Designing a minibinder for a Methanohalophilus universal stress protein

Target sequence: MNNVKKILIATDGSEHSKKAASEGIGLAKTYGAKVFAVYVMKELSSKTLPYGAKITNFDIPHEDIKREGQEALQYVEELGDPQGVAVDTALLTGNPAEEILDFAKENEIDIIVMGSLGRTGLERYLMGSVSEKVLRHAKTAVMVIP

Starting binder: SPNGPLYNLVDPTVPADISEADFERRARALGALTAGVYETVKTELVPDPEDARYANIVLTIRKKD

The two are predicted to dock like this:
Amino acid sequence: MNNVKKILIATDGSEHSKKAASEGIGLAKTYGAKVFAVYVMKELSSKTLPYGAKITNFDIPHEDIKREGQEALQYVEELGDPQGVAVDTALLTGNPAEEILDFAKENEIDIIVMGSLGRTGLERYLMGSVSEKVLRHAKTAVMVIP
Amino acid sequence: SPNGPLYNLVDPTVPADISEADFERRARALGALTAGVYETVKTELVPDPEDARYANIVLTIRKKD
Repeated sequence: MNNVKKILIATDGSEHSKKAASEGIGLAKTYGAKVFAVYVMKELSSKTLPYGAKITNFDIPHEDIKREGQEALQYVEELGDPQGVAVDTALLTGNPAEEILDFAKENEIDIIVMGSLGRTGLERYLMGSVSEKVLRHAKTAVMVIP
Repeated sequence: SPNGPLYNLVDPTVPADISEADFERRARALGALTAGVYETVKTELVPDPEDARYANIVLTIRKKD
């Protein structure tokens, strides 16, 4: 029996990440593994105005991103529930690759599962920038779903 | 499925000068992580272009029938 107990599924709500989530849930079902679904809210660029005011308190993009993250994580939970796969969700903030890698280390993840393309679909390479950065720095096995 | 989609399973933590024997052993261990669901159709050692000390073992995998 393989020693896969903890699987991280990185999601950004895109169709590519939903495909990766489906494969990750199927893998977890086969091994009786626990899933950690991770969505990273990208930190907004902030601009300090002359009087110390910050644009980052302008909530429109933050509330939309938070809602999208909650929906993306709920989608993974809903994939897991009928298959008896336990899914813990984490809504993080920061640099996506760094947060995924830190979470994987802190939680002793055995396999990271992610899509090769992100929400923008702009990659000319075989992999999206987040997945490429995760692959270059991961200390665990990484499964990439194109 | 012989015509199903292909995915990658990667171990990014191997030394670039890994011996052939160690490469074969680690590639087999990597593939075993998902062998209950996926079969390996190709195995490669791909150098890390940003850190000459390391390479990636890259398996091309597809879901079993």

Nothing here was measured: all structures and effects on binding are a model's predictions.

Round 1. The starting binder is the current lead, and the swaps are T13E/Y38R. Binder T13 rests against target K139, while binder Y38 hydrogen-bonds to target E23 and packs against M143. True or false: these swaps are predicted to favor binding. Result: False; they strongly disfavor it. No reliable bound structure emerges. Arginine may be a poor substitute for a ring beside methionine, but either swap could be responsible.

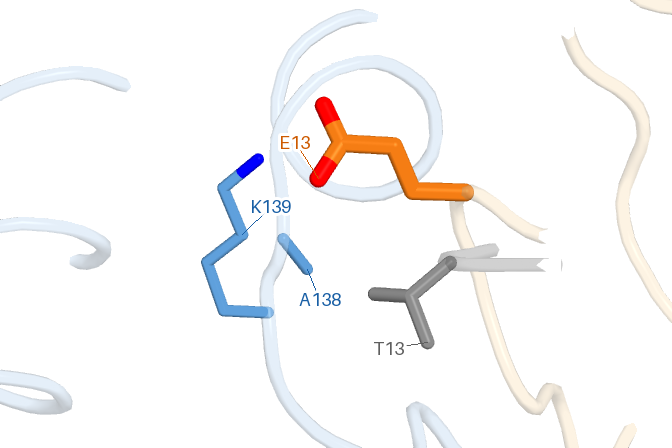
T13E, overlaid on the lead's pose near target A138 and K139, with the old side chain gray, the new one orange and target residues blue. Only one of the repeated predictions is pictured each time, with dashes for its possible hydrogen bonds; the text counts only contacts that most of the models share.

Round 2. In Y7V/L30R, binder Y7 lies against target K19, E23, I145 and P146 and hydrogen-bonds to E23; binder L30 grazes target A141. Is predicted binding increased, decreased or unchanged? Result: Decreased sharply. The model cannot place this variant with confidence. Valine probably covers too little of the ring's site, though the new arginine may also hurt.

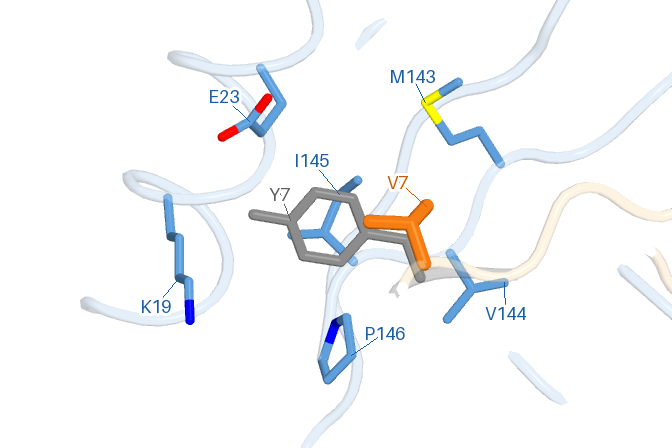
Y7V near target K19, E23, I145 and P146.

Round 3. The swaps are V37T/D48S. Binder loop residue V37 touches target L27 and T30, and binder D48 forms a salt bridge with target R136. Could you say whether the predicted change is favorable? Result: No, unfavorable. T37 hydrogen-bonds to target T30, S48 has no lasting contact, and binder I61 leaves target M143. One hydrogen bond seemingly cannot replace both nonpolar packing and contact with R136.

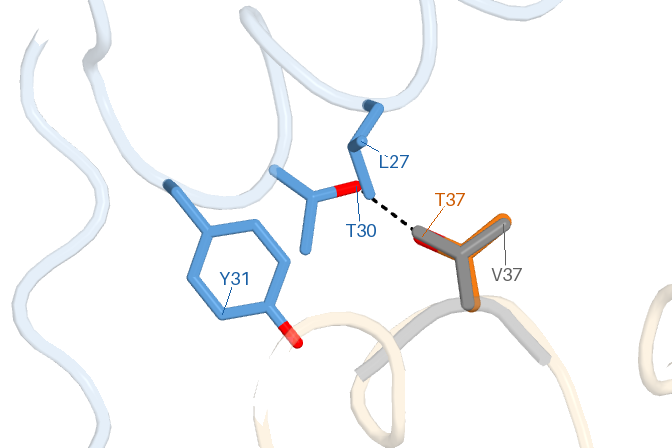
V37T near target L27, T30 and Y31.

Round 4. V46I enlarges a residue in the binder's second strand that has no lasting target contact. Is the variant predicted to bind more tightly or more loosely? Result: Neither; about as well. I46 reaches target Y125, but binder K42 nears the similarly charged target R124, and binder I61 loses target M143. These effects may cancel.

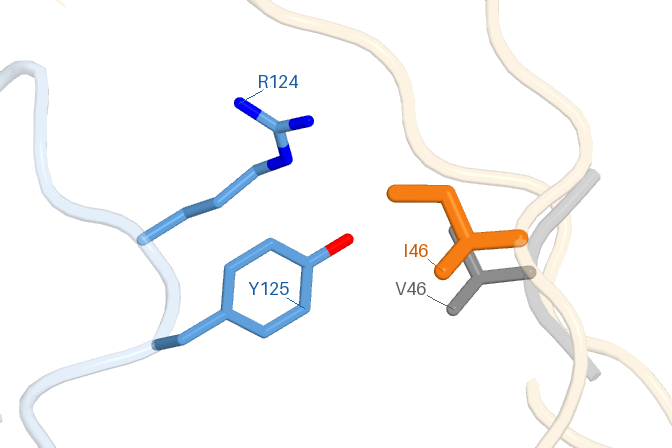
V46I near target R124 and Y125.

Round 5. Y7T/A32E replaces the binder tyrosine that spans target K19, E23, I145 and P146, along with a helix alanine that brushes target N2 and Y31. Would you keep it or drop it? Result: Drop it; predicted binding suffers. T7 touches only target M143 and I145, and binder I61 again loses M143. E32 remains peripheral, so the missing ring is the likelier, though unproven, cause.

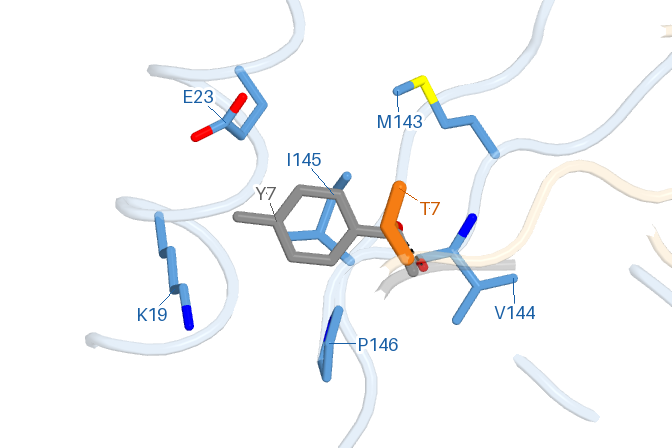
Y7T near target K19, E23, M143, I145 and P146.

Round 6. N8K alters the binder's first strand where its backbone hydrogen-bonds to that of target V144. Is this a predicted improvement? Result: No; it is neither better nor worse. K8 keeps the bond, which needs no particular side chain, and adds no contact.

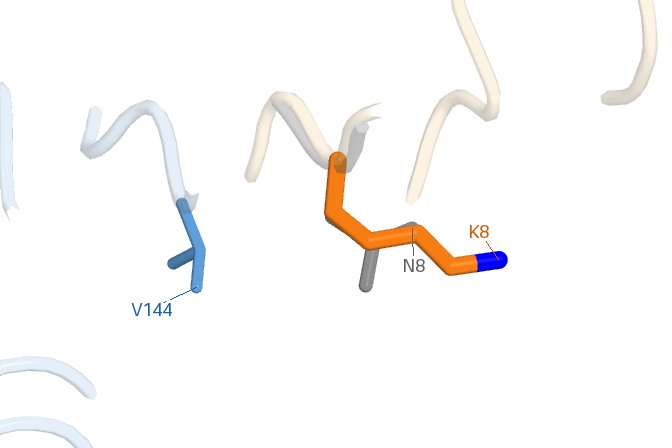
N8K beside target V144.

Round 7. Y7F removes the hydroxyl through which binder Y7 bonds to target E23. True or false: this is predicted to favor binding. Result: False; binding is essentially unaffected. F7 still covers target E23, I145 and P146, although it loses K19 and binder I61 loses target M143. The ring appears to matter more than its hydrogen bond.

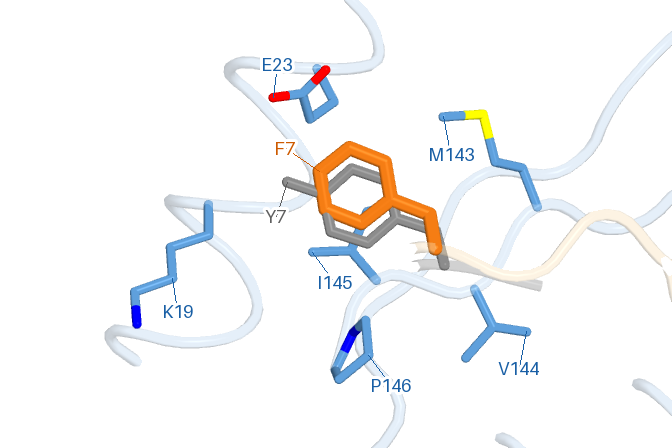
Y7F near target K19, E23, I145 and P146.

Round 8. Y7Q/A35N changes that same ring and binder loop residue A35, whose backbone bonds to target Y31. Is predicted binding increased, decreased or unchanged? Result: Decreased. Q7 retains only target I145 and P146. N35 hydrogen-bonds to target T30, but the binder shifts: its L33, T34 and G36 lose target V4, L27 and Y31 respectively, while its A32 gains a bond to Y31. The new polar contacts apparently fail to repay the lost packing.

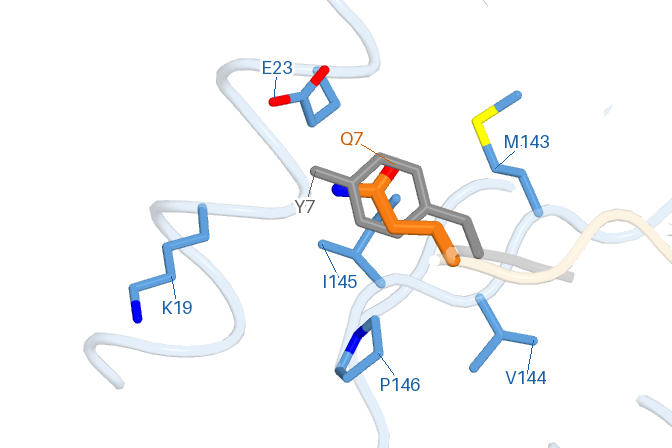
Y7Q near target K19, E23, I145 and P146.

Round 9. L9I changes a binder strand residue lying against target M143. Could you say whether this is favorable? Result: It is predicted to be neutral. I9 keeps the contact, though binder I61 loses its own with M143. A similarly sized hydrophobic side chain seems to serve equally well.

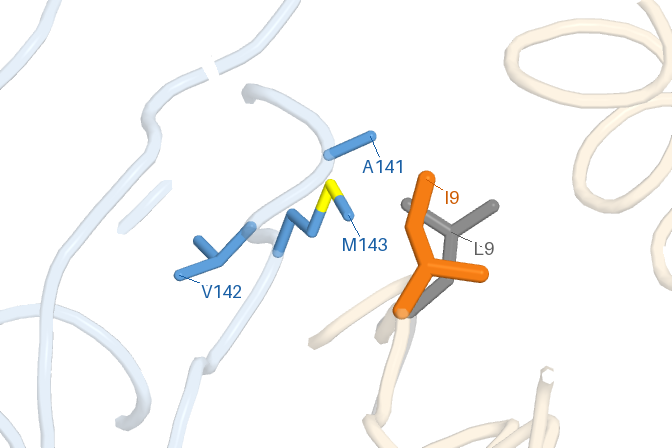
L9I near target A141, V142 and M143.

Round 10. L33I alters a binder helix residue that nestles against target V4 and I111 and bonds through its backbone to Y31. Is tighter or looser binding expected? Result: Looser. I33 keeps the backbone bond but loses both packing partners. Isoleucine branches closer to the backbone than leucine, which probably suits this patch poorly.

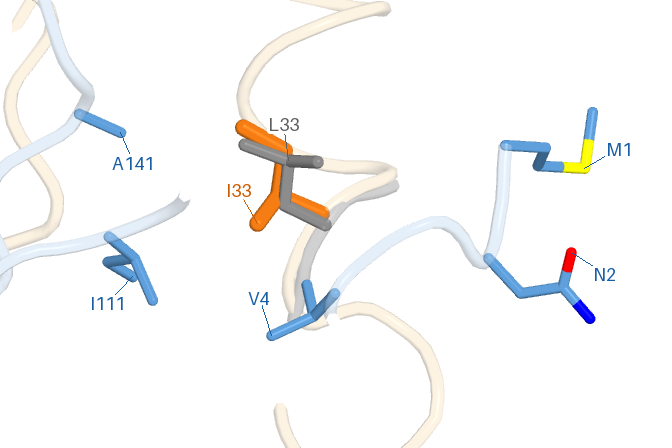
L33I near target V4 and I111.

Round 11. In A32F/I61L, binder A32 skims target N2 and Y31, and binder I61, in the third strand, touches target M143. Would you keep this variant or drop it? Result: Drop it; predicted binding suffers badly. F32 packs against target M1 and N2 and bonds to N2 through its backbone. L61 keeps target M143, and binder Y7 trades target K19 for M143. These contacts do not explain the loss.

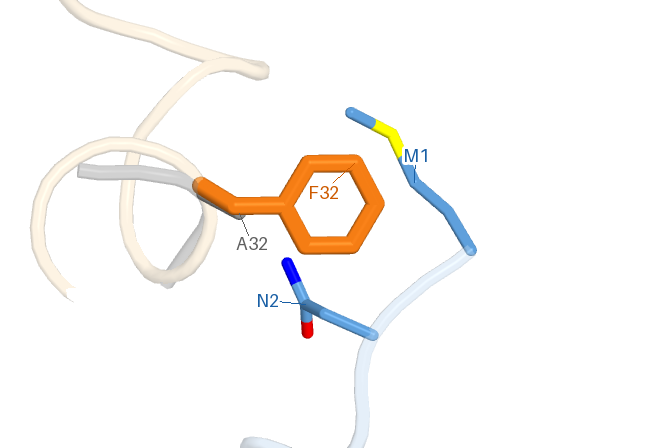
A32F near target M1 and N2.

Round 12. N8R/D48E changes the binder residue paired with target V144 and lengthens the acid bridging to target R136. Is this a predicted improvement? Result: No; binding is about the same. R8 preserves the backbone bond, while E48 only grazes target R136. The salt bridge therefore looks dispensable.

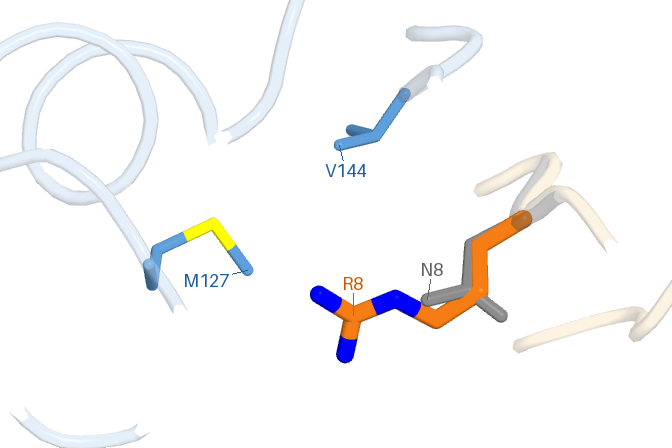
N8R near target M127 and V144.

Round 13. Y7F/L9A removes the hydroxyl bonded to target E23 and shortens the binder leucine resting on target M143. True or false: this is predicted to favor binding. Result: False; it strongly disfavors binding. F7 packs as before, A9 scarcely reaches target V142 and M143, and binder A32 gains a backbone bond to target Y31. Since Y7F alone is neutral, lost bulk at position 9 is the probable cause.

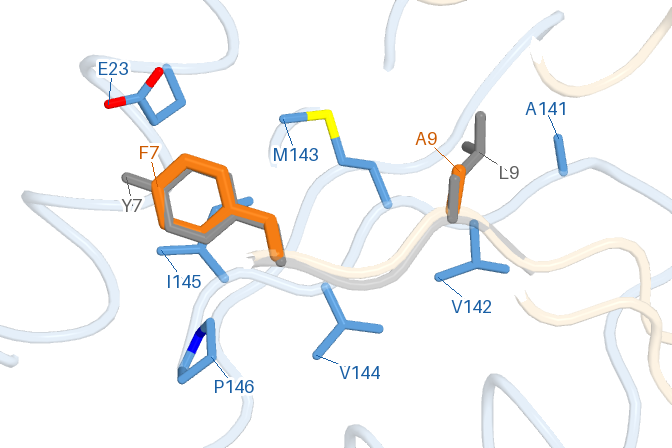
Y7F/L9A near target E23, V142, M143, I145 and P146.

Round 14. V10A trims a binder strand residue that touches target L135 and pairs with the backbone of V142. Is predicted binding increased, decreased or unchanged? Result: Decreased sharply. A10 keeps the backbone bond but loses target L135, suggesting that strand pairing needs hydrophobic packing alongside it.

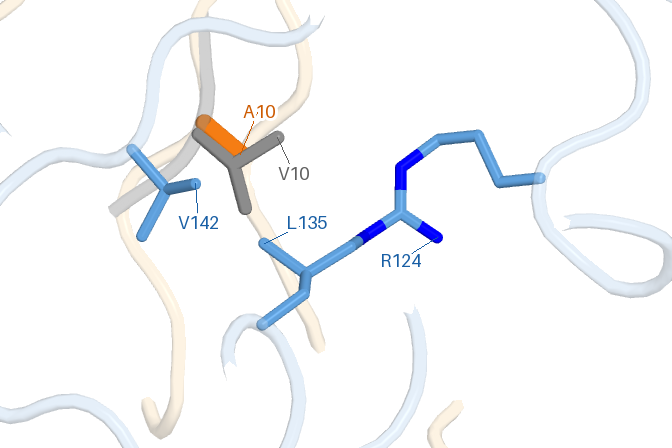
V10A near target L135 and V142.

Round 15. The swaps are T34W/V37A. Both original binder residues touch target L27, and V37 also meets target T30. Could you say whether the predicted change is favorable? Result: No, very unfavorable. No dependable complex is found. Tryptophan may crowd the site, or alanine may leave a gap.

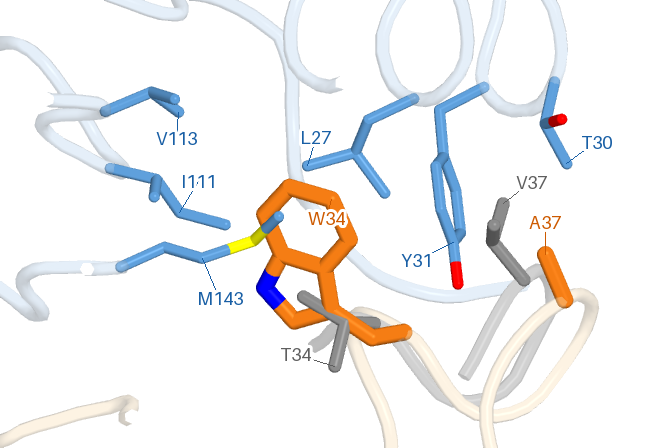
T34W/V37A, overlaid on the lead's pose near target L27, T30 and Y31.

Round 16. T13F puts a ring where the binder's loop meets target K139. Is tighter or looser binding expected? Result: Neither; it is about the same. F13 only brushes target R136, and binder Y7 loses target K19. The ring seems to find little surface to cover.

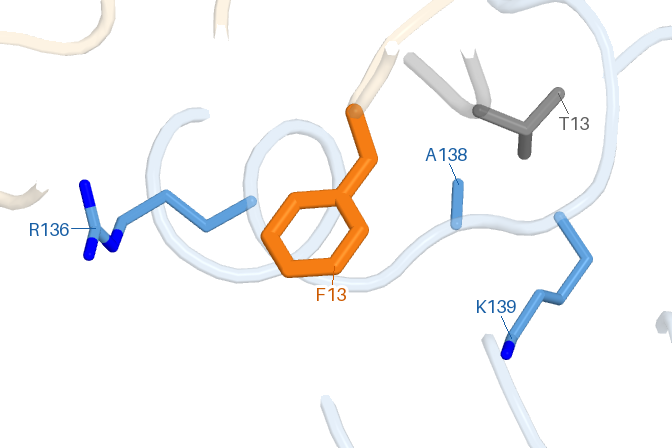
T13F near target R136, A138 and K139.

Round 17. N8Y puts a ring on the binder residue whose only contact is its backbone bond to target V144. Would you keep it or drop it? Result: Keep it; predicted binding improves, and this becomes the current lead. Y8 retains the bond and packs against target Y125 and P146. A flat ring plausibly covers surface that asparagine, lysine and arginine leave unused.

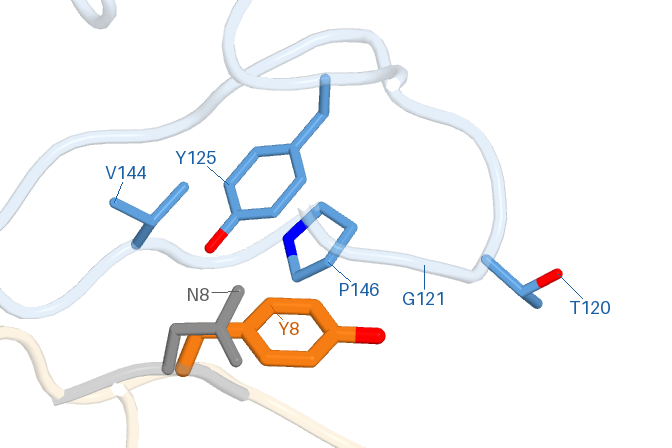
N8Y near target Y125, V144 and P146.

Round 18. E44Q, added to the N8Y lead, removes a charge from a binder strand residue with no lasting target contact. Is this a predicted improvement? Result: No; binding is about the same, so the swap is left behind. Q44 also stays clear of the target. Binder Y8 loses target Y125, hinting that this particular contact is not essential.

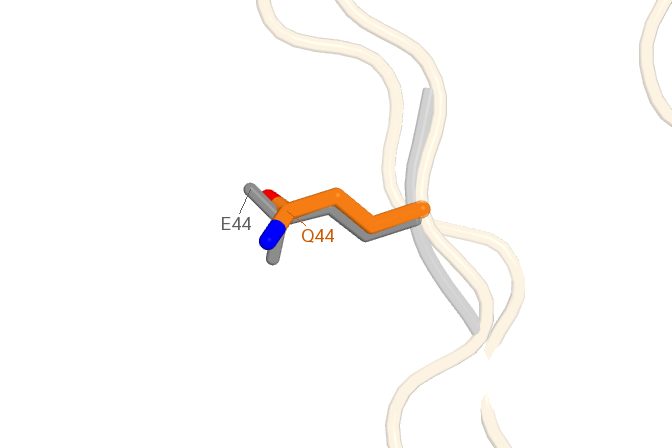
E44Q, with no target residue close enough to draw.

Round 19. D48W/P49K, also made on the N8Y lead, replaces the acid bridging to target R136 and a neighboring loop proline with no lasting contact. True or false: this is predicted to favor binding. Result: True, and it becomes the current lead. W48 packs against target R136, which K49 grazes. Binder E50 loses R136, and binder P12 moves from target A138 to K139 and T140. Tryptophan often stacks well with arginine, but removing proline may also help the loop settle.

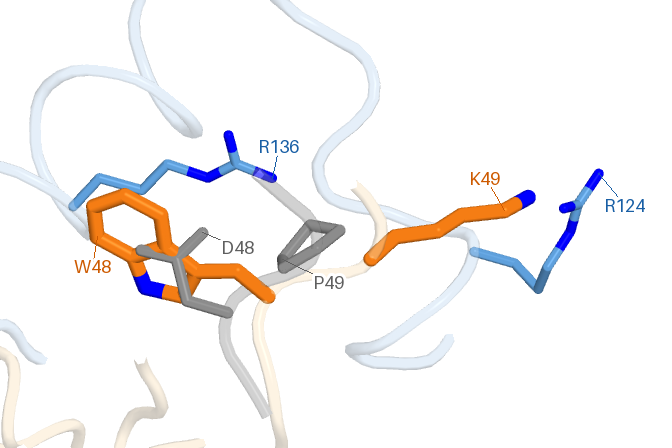
D48W/P49K near target R124 and R136.

The best design carries N8Y/D48W/P49K and is predicted to bind far better than the start, with a confidently modelled interface.

Final binder: SPNGPLYYLVDPTVPADISEADFERRARALGALTAGVYETVKTELVPWKEDARYANIVLTIRKKD

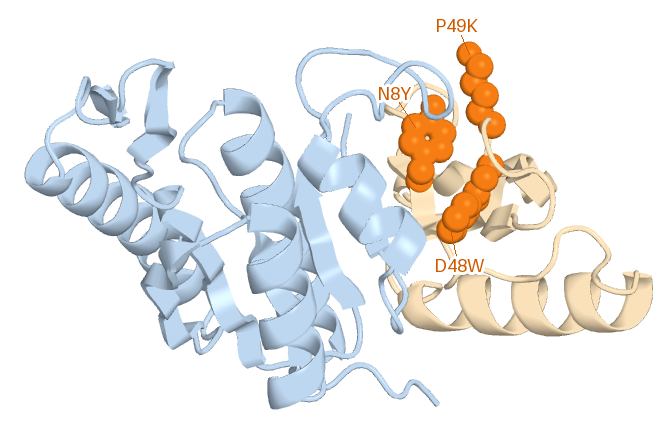
The final complex, with the target pale blue, the binder pale orange and the changed side chains as orange spheres.

The predictions favor a binder strand paired with the backbone of target V142 and V144 and lined with well-fitting side chains. Binder position 7 suits an aromatic ring against target I145 and P146, and position 8 suits tyrosine, which ends up against target L122 and P146. Position 9 accepts leucine or isoleucine over target M143, and position 10 favors valine against target L135.

Along the binder's helix and following loop, the predictions favor leucine at 33 near target V4, and retaining T34, V37 and Y38 around target L27. Binder Y38 and K63 supply polar partners for target E23. Near target R136, tryptophan at binder position 48 with lysine at 49 is preferred to the original salt bridge, although the two swaps are only tested together.

The predictions argue against alanine at binder positions 9 or 10 and isoleucine at 33. Less certainly, because the evidence comes from paired swaps, they also discourage losing the rings at 7 or 38, combining A32F with I61L, and trading nonpolar packing for extra hydrogen bonds.